# A nanobody against a helix-hairpin-helix protein

The binder covers a surface of loops and short helical stretches, where nonpolar side chains lie among acidic ones and exposed backbone. The target is a helix-hairpin-helix DNA-binding motif class 1 domain-containing protein from candidate-phyla bacteria, possibly just one domain of it. All structures and binding effects here are computed, not measured in a laboratory.

Target sequence: MLALSGAILLGSGVSLGIGFSQLQVPHPEFQAQGLSQPSQQPDSSVEQAAEFPININTASTLALEALPGIGPSKAAAIAAYREDQGEFKSISEIQNVPGIGPKIYAQIKDLITVK

Starting nanobody: QVQLQESGGGLVQSGGSLRLSCAASRNLSIFKANGWYRQAPGNQRELVASIISSGRTNYVDSVKGRFTISRDIAENTVYLQMNSLNPEDTAVYYCKGLEKRGDEVYDYWGKGTQVTVSS

Folding the sequences together gives this model.
């Protein structure tokens, strides 16, 4: 059903990439300047907003923190569990993770998947 | 069975605002989560914002502070308020609903609405 929507090639995208002279070409003859600079650290982290349902076998710890009741500590515990015990075979198995009992499971069960 | 229909797209100047609406054919309370996605030319569809039934929201970094997702149960509509638009926001925007029926989880998608931001 949504395959058609997902296959729509965007008709109006532009991505200025290559191609020509980005004015910023650091050619010695050009004063190629213009980008902000001093203490950089652009945010290259591409942390995406959490997509629901969240796949507990593949999600990053940051994505797991989007779940209600799951902070950094529990997200790390989930990741540690799946590294140690292997992938979750069912969503209910997440209750084997320390700190995730029936109360938290009830809050997240409709928002997670194991695919 | 459940249908989602987006509206509110169109052409807007850079710096402008639009509000997208996503009307559901059934009560929104069936959805455990709702989201807005977009697909720009040459890109894969990406999540823009999501909201779960408790009201908690999440946003991709590029729209934080500019976009707001919300739900209005009485009007059966999910909204995306988009402020401070720039040409990089040009895309087809899709609404999604996540329903759980018993143990089964279902995704529902709208057909999309075009947003074009001119410089």
């Amino acid at each position: 059903m949504l395959a058609l929507s997902g296959a729509i090639l965007l008709g109006s995208g532009v991505s200025l990439g290559i191609g020509f002279s980005q004015l910023q070409v650091p050619h010695p003859e050009f004063q190629a300047q213009g980008l902000s600079q001093p203490s950089q650290q652009p945010d290259s982290s591409v942390e995406q907003a959490a997509e629901f349902p969240i796949n507990i076998n593949t999600a990053s710890t940051l994505a797991l923190e989007a779940l209600p009741g799951i902070g950094p500590s529990k997200a790390a515990a989930i990741a540690a569990y799946r590294e140690d015990q292997g992938e979750f075979k069912s969503i209910s198995e997440i209750q084997n993770v320390p700190g995730i009992g029936p109360k938290i499971y009830a809050q997240i069960k409709d928002l997670i998947t194991v695919k | 069975q459940v249908q989602l229909q987006e509206s509110g797209g169109g052409l807007v100047q850079s710096g402008g605002s639009l509000r997208l609406s996503c009307a559901a054919s059934r009560n929104l309370s069936i959805f455990k989560a709702n989201g807005w996605y977009r697909q720009a030319p040459g890109n894969q569809r990406e999540l823009v914002a999501s909201i779960i039934s408790s009201g908690r929201t999440n946003y991709v970094d590029s729209v934080k502070g500019r976009f707001t997702i919300s739900r209005d149960i009485a009007e059966n509509t999910v909204y995306l308020q988009m402020n401070s638009l720039n040409p990089e926001d040009t895309a087809v925007y899709y609404c999604k609903g996540l329903e759980k029926r018993g143990d089964e989880v279902y995704d529902y998608w709208g057909k999309g609405t075009q947003v074009t931001v001119s410089s």

Numbering runs sequentially along each chain, without an antibody scheme. Mutations are always in the binder, and each variant is made from and compared with the incumbent, the best design so far.

## Ser50Leu and Asp107His

How do Ser50Leu and Asp107His rate as changes to binding? They are predicted to be harmful. Ser50 in CDR2 hydrogen-bonds to the backbone of target Ala50 and lies against target Phe52, while Asp107 in CDR3 only grazes target Pro53. Leucine lacks serine's hydroxyl, which may matter, but the variant has no reliable placement to inspect.

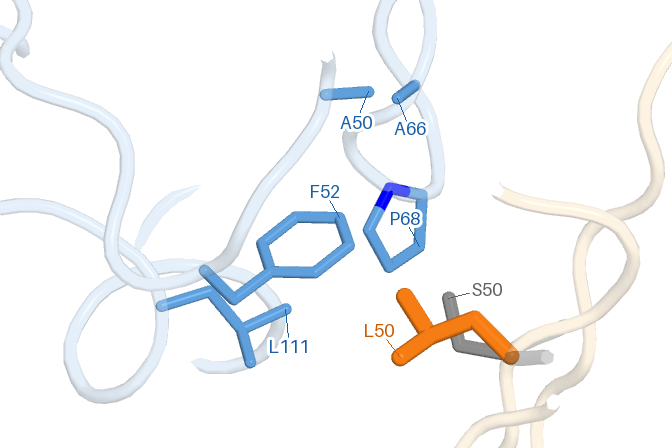
Ser50Leu near target Ala50 and Phe52, with the old side chain gray, the new one orange and target residues blue. In every panel, a dashed line is a polar contact in that particular model; only those that persist from model to model count as bonds in the text.

## Asn58Ser and Val105His

Do Asn58Ser and Val105His do anything to binding? Yes, they greatly strengthen predicted binding. In CDR2, Asn58 only brushes the target, whereas Ser58 hydrogen-bonds to the backbone of target Ala50. In CDR3, His105 keeps valine's contact with target Pro53 and adds a bond to the backbone of target Asp110.

The binder shifts, its Tyr59 gaining a backbone bond with target Ala49 and its Arg56 losing one to target Ala66. Better pairing with exposed backbone plausibly explains the gain, though neither mutation is isolated. Both enter the incumbent.

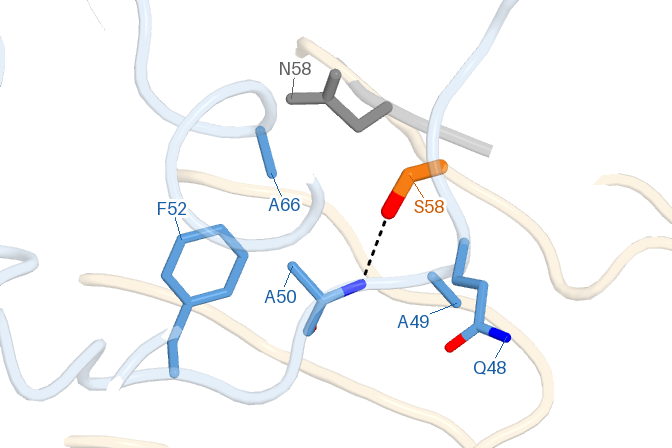
Asn58Ser near target Ala49, Ala50 and Phe52.

## Ile52Tyr, Arg56Phe and Lys100Arg

Does binding survive Ile52Tyr, Arg56Phe and Lys100Arg intact? No, it is predicted to weaken sharply. In CDR2, Ile52 nestles among target Phe52, Pro68 and Leu111, and Arg56 bonds to the backbone of target Glu65 and Leu67. Lys100 in CDR3 forms a salt bridge with target Asp110. No dependable complex emerges; tyrosine may crowd the nonpolar patch, and phenylalanine cannot supply arginine's hydrogen bonds.

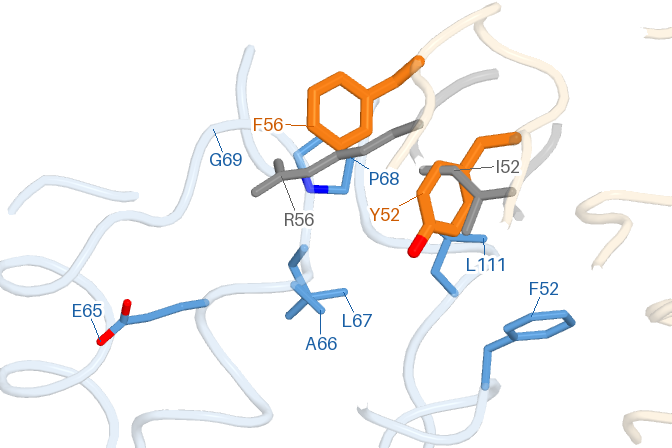
Ile52Tyr and Arg56Phe near target Phe52, Glu65, Leu67 and Pro68.

## Ser50Asn, Ser58Asp and Tyr59Glu

Would you expect Ser50Asn, Ser58Asp and Tyr59Glu to destabilise the complex? Yes, the predicted destabilisation is large. These CDR2 residues all bond to the backbone of target Ala49 or Ala50. The variant's placement is uncertain, but adding negative charges near an acidic target loop could be costly.

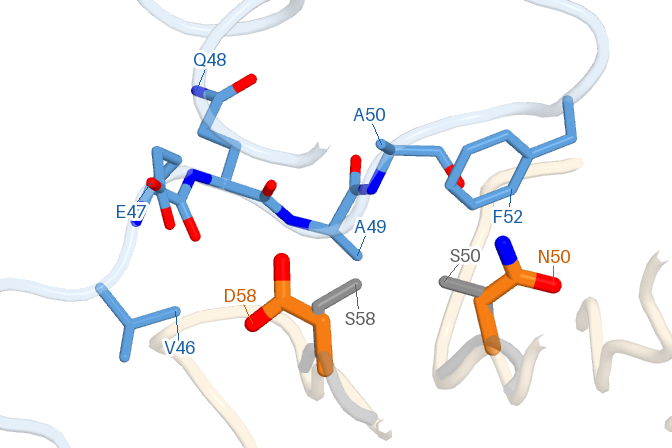
Ser50Asn and Ser58Asp, laid onto the earlier pose, near target Glu47, Ala49 and Ala50.

## Lys100Ser, His105Tyr and Asp107Ser

What happens to affinity with Lys100Ser, His105Tyr and Asp107Ser in CDR3? Predicted affinity falls steeply. Lys100 bonds to the backbone of target Lys109 and, like His105, engages target Asp110; Asp107 has no lasting contact. Disturbing both partners of Asp110 may loosen the loop, though no trustworthy structure confirms this.

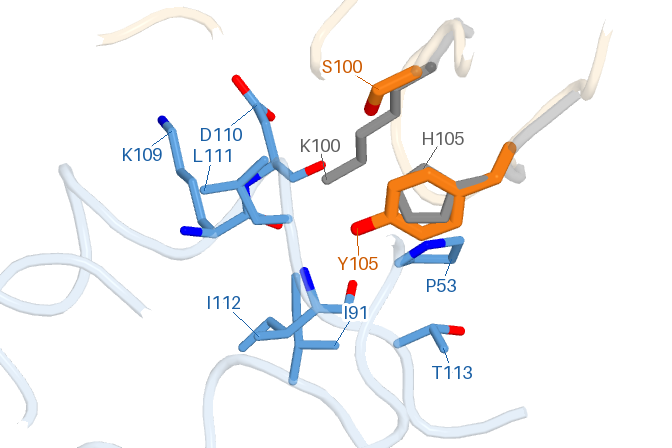
His105Tyr and Lys100Ser, laid onto the earlier pose, near target Pro53, Lys109 and Asp110.

## Ala33Leu and Lys100Ser

How should Ala33Leu and Lys100Ser affect complex formation? It is predicted to be strongly disfavoured. Ala33 in CDR1 rests against target Phe52, where leucine may not fit, and serine at 100 cannot form a salt bridge. With no settled binding mode, the effects cannot be separated.

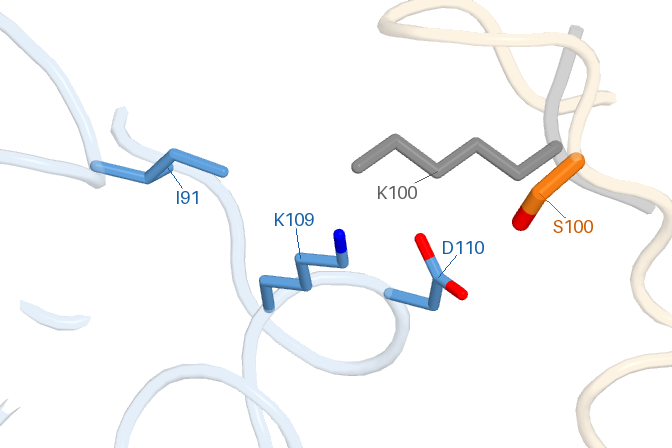
Lys100Ser, laid onto the earlier pose, near target Ile91, Lys109 and Asp110.

## Ser58Tyr, Lys96Met and Lys100Ile

How do Ser58Tyr, Lys96Met and Lys100Ile rate for binding? They are harmful in the prediction. The old side chains bond to the backbone of target Ala50, Phe52 and Lys109, respectively. The binder now docks differently, with Tyr58 against target Ala79, Ala80 and Glu83, Met96 in CDR3 against target Ser73, and Ile100 against target Pro98 and Gly99. Losing those polar anchors may release it from its original site.

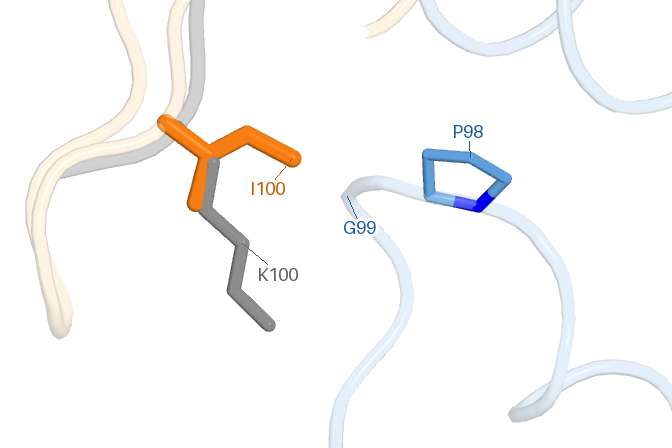
Lys100Ile near target Pro98 and Gly99, with the old binder laid onto the new pose.

## Ala33Asp, Arg56Asp and Lys100Asn

Do Ala33Asp, Arg56Asp and Lys100Asn change binding at all? Yes, they are predicted to weaken it greatly. The mutations put a charge where alanine meets target Phe52, reverse the charge near target Glu65, and remove a salt bridge to target Asp110. Each could hurt, but no credible docking remains to show which does.

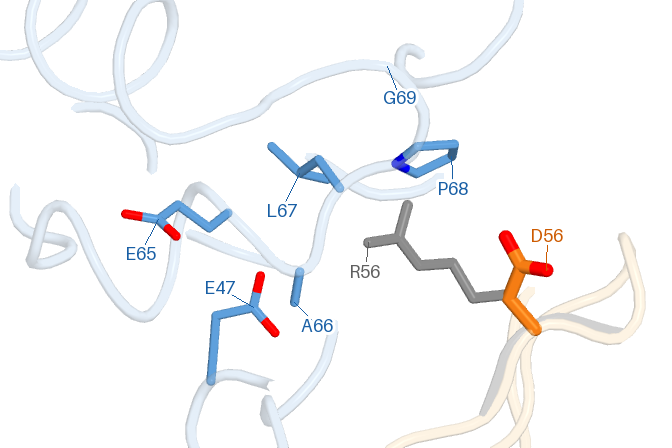
Arg56Asp, laid onto the earlier pose, near target Glu65, Ala66 and Leu67.

## Lys32Val and Arg56Lys

Does binding come through Lys32Val and Arg56Lys intact? Yes, and it is predicted to improve. Position 32 in CDR1 trades a salt bridge with target Asp110 for nonpolar contact with target Leu111. Lys56 keeps arginine's bonds to the backbone of target Glu65 and Leu67, and also bonds to and lies against target Ala66. Its compact charged tip may suit this cluster of carbonyls, though either mutation could drive the gain. Both carry forward.

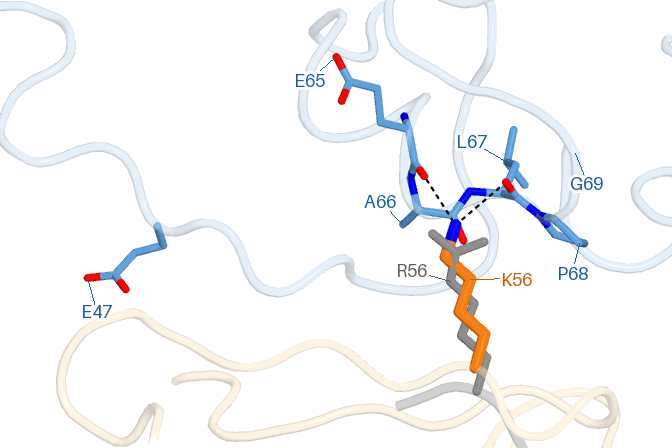
Arg56Lys near target Glu65, Ala66 and Leu67.

## Ser50Glu, Ile52Phe and Lys100Arg

Are Ser50Glu, Ile52Phe and Lys100Arg likely to destabilise the complex? Yes, severely, according to the prediction. Ser50 and Ile52 both touch target Phe52, where a charge and a bulky ring may be hard to accommodate. Arginine preserves the charge facing target Asp110. The model finds no convincing arrangement, so the cause stays open.

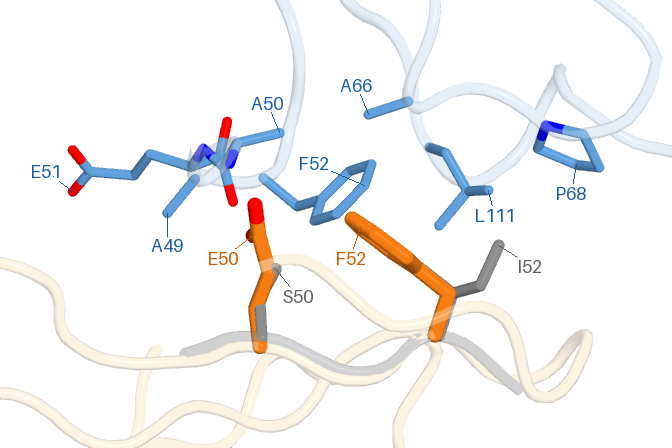
Ile52Phe and Ser50Glu, laid onto the earlier pose, near target Ala50, Phe52 and Leu111.

## Asn34Leu, Ser58Asn and Leu98Tyr

Where does affinity go with Asn34Leu, Ser58Asn and Leu98Tyr? Modelled affinity drops sharply. Asn34 in CDR1 has no persistent target contact, Ser58 bonds to target Ala50, and Leu98 in CDR3 covers target Phe52 and Pro53. The variant cannot be placed reliably. Asparagine made little contact at 58 before, and tyrosine may be too large for leucine's space.

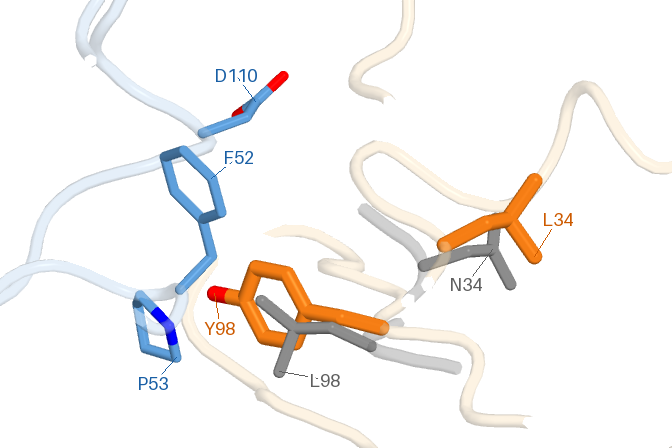
Leu98Tyr and Asn34Leu, with target Phe52, Pro53 and Asp110.

## Val32Ile and Tyr59Leu

What do you predict for complex formation with Val32Ile and Tyr59Leu? It is predicted to be essentially unaffected. Ile32 retains contact with target Leu111 and also reaches target Asp110. Leu59 only skims target Gln48 and Ala49, without the backbone bond Tyr59 makes. The changes may offset each other or both be minor, and the incumbent stays.

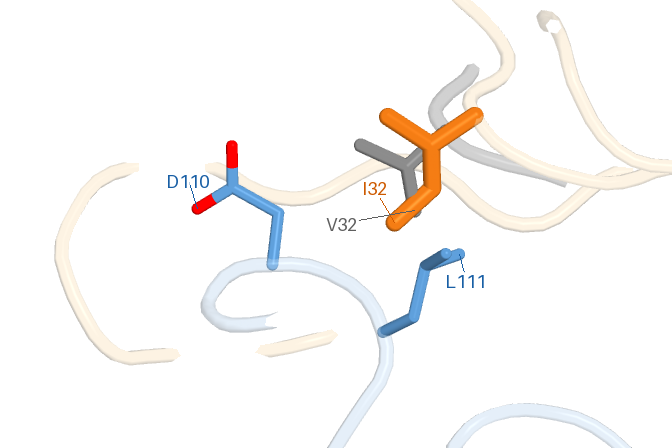
Val32Ile near target Asp110 and Leu111.

## Phe31Leu, Glu99Arg and Lys100Ser

How would you rate Phe31Leu, Glu99Arg and Lys100Ser for binding? They are predicted to be beneficial. Positions 31 in CDR1 and 99 in CDR3 have no stable target contact before or after. Ser100 gives up the salt bridge to target Asp110 and bonds to its backbone instead. The backbone of binder Gly102 also bonds to Asp110, while binder Asp103 and Asp61 reach target Ile91 and Glu47, respectively. Binder Lys56 and His105 lose their bonds to target Ala66 and Asp110.

CDR3 seems to settle more closely against the target. Lys100Ser also appeared in losing variants, so its company evidently matters. All three mutations enter the incumbent.

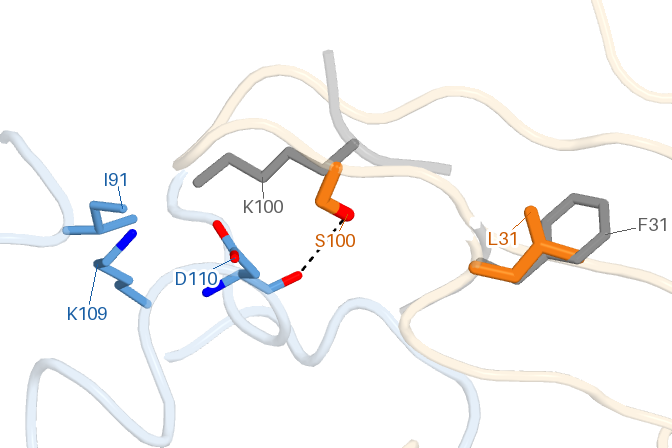
Lys100Ser and Phe31Leu, with target Ile91, Lys109 and Asp110.

## Ser100Ile and Asp103Gln

Do Ser100Ile and Asp103Gln make any difference to binding? Yes, predicted binding is much weaker. Ile100 touches target Asp110 without serine's hydrogen bond. Asp103 lies against target Ile91 and bonds with target Thr113, Val114 and Lys115, whereas Gln103 holds no steady contact. The binder shifts and Gly102 loses its bond, suggesting that the CDR3 tip depends on this polar network.

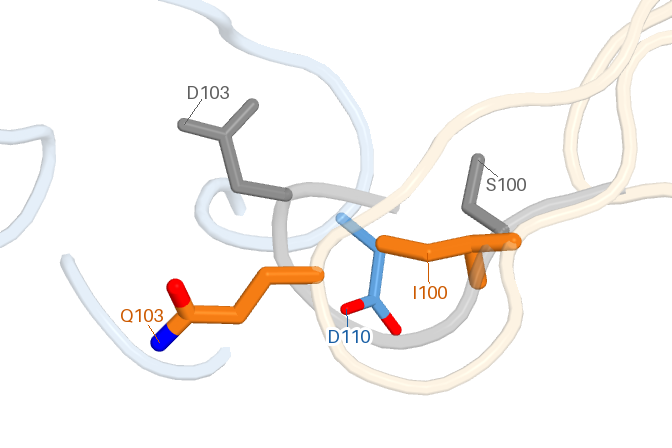
Asp103Gln and Ser100Ile with target Asp110, the old binder laid onto the new pose.

## Ser100Asp and Gly102Ala

Does binding withstand Ser100Asp and Gly102Ala? No, the modelled loss is large. Both original residues bond to target Asp110. Aspartate brings a like charge close to it, and alanine may restrict a turn that glycine allows. Both explanations are tentative, since no reliable complex is obtained.

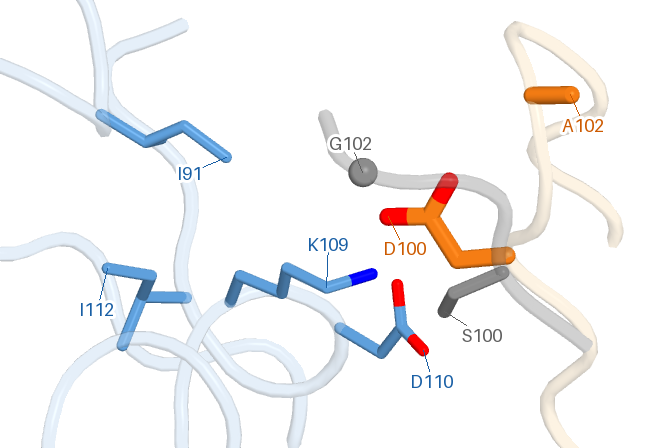
Ser100Asp and Gly102Ala, laid onto the earlier pose, near target Asp110 and Ile112.

## Val32Thr, Ile52Pro and Ser100Arg

Would you expect Val32Thr, Ile52Pro and Ser100Arg to destabilise the complex? Yes, the computed complex is far less stable. Thr32 leaves target Leu111 to bond with the backbone of target Asp110, and Pro52 keeps target Phe52 and Leu111 but loses Pro68. Arg100 gains a salt bridge with Asp110, yet binder Gly102 loses its bond there and binder Asp103 loses its contact with target Ile91 and bond to Thr113. The bridge apparently cannot offset these losses.

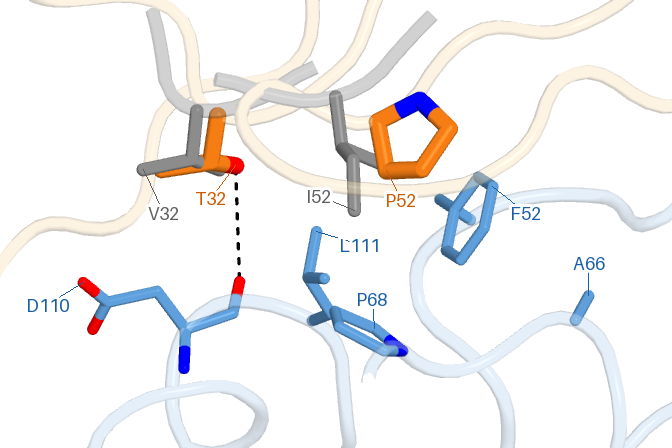
Ile52Pro and Val32Thr near target Phe52, Pro68, Asp110 and Leu111.

## Lys56Ile and Ser58Tyr

What happens to affinity when Lys56Ile and Ser58Tyr are introduced? Predicted affinity falls. Ile56 cannot make lysine's bond to target Glu65 and merely brushes target Pro68. Tyr58 spreads over target Ala50, Phe52 and Ala66, bonding to the backbone of Ala66 rather than Ala50. Binder Ser50 loses touch with target Phe52, and Gly102 loses its bond. Tyrosine can fit here, but its contacts seem not to compensate.

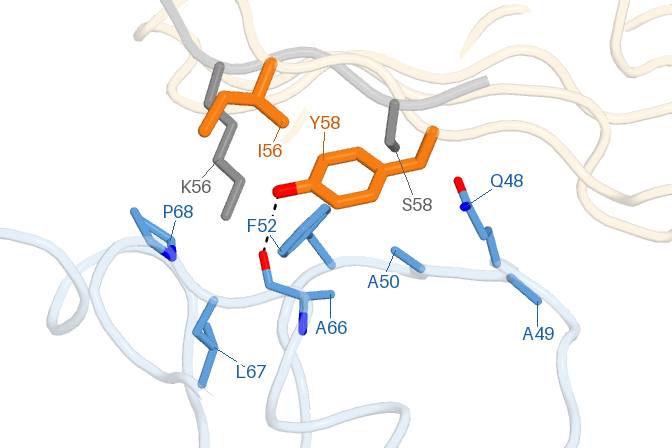
Ser58Tyr and Lys56Ile near target Ala50, Phe52, Ala66 and Pro68.

## Ser50Val and Ser100Arg

What outcome do you predict for complex formation with Ser50Val and Ser100Arg? It is strongly disfavoured in the model. Val50 still touches target Phe52 but lacks the bond to target Ala50. Arg100 forms a salt bridge with target Asp110 and bonds to the backbone of target Lys109. The binder shifts, and although His105 regains a bond, Ser58 and Gly102 lose theirs, suggesting that both CDR2 and CDR3 are unsettled.

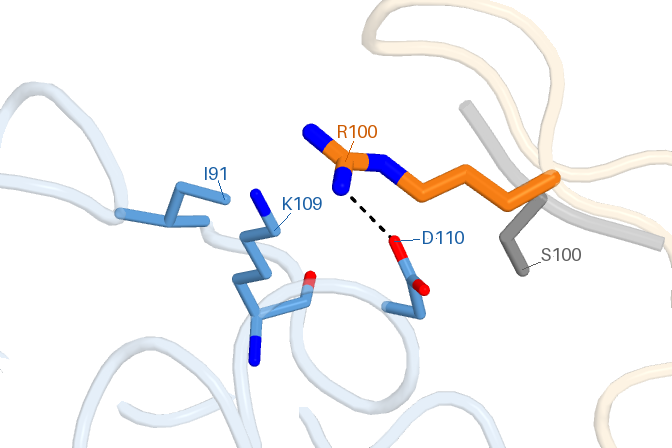
Ser100Arg near target Ile91, Lys109 and Asp110.

## What this target wants from a binder

The best design carries Phe31Leu, Lys32Val, Arg56Lys, Asn58Ser, Glu99Arg, Lys100Ser and Val105His. It is predicted to bind far better than the start, with a confidently modelled interface.

Final nanobody: QVQLQESGGGLVQSGGSLRLSCAASRNLSILVANGWYRQAPGNQRELVASIISSGKTSYVDSVKGRFTISRDIAENTVYLQMNSLNPEDTAVYYCKGLRSRGDEHYDYWGKGTQVTVSS

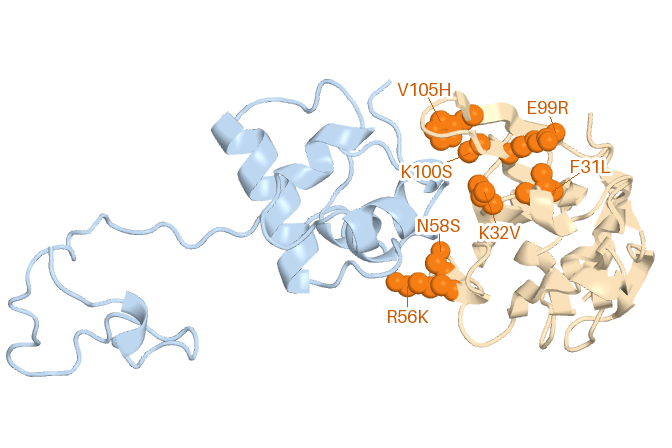
The whole final complex, with the target pale blue, the binder pale orange and side chains that differ from the start as orange spheres.

The predictions favour modestly sized nonpolar side chains over target Phe52, Pro53, Pro68 and Leu111: binder Ala33, Ile52 and Leu98, with valine or isoleucine at 32. In the framework, Tyr37, Leu47 and Val60 cover target Ala49 to Glu51, and Lys64 forms a salt bridge with target Glu47.

Around this patch, they favour hydrogen bonds to target backbone: serines at binder 50 and 58 for Ala50, lysine at 56 for Glu65, and lysine at 96 for Phe52. In CDR3, Ser100, Gly102, Asp103 and His105 hold the target's tail from Asp110 to Lys115.

Because mutations always came in groups, these preferences are inferences. The predictions argue against aromatic rings at binder 52 and 98, new acidic residues along the interface, loss of the hydroxyl at 50 or the positive charge at 56, and a salt bridge to target Asp110 that comes at the expense of the CDR3 tip's hydrogen bonds.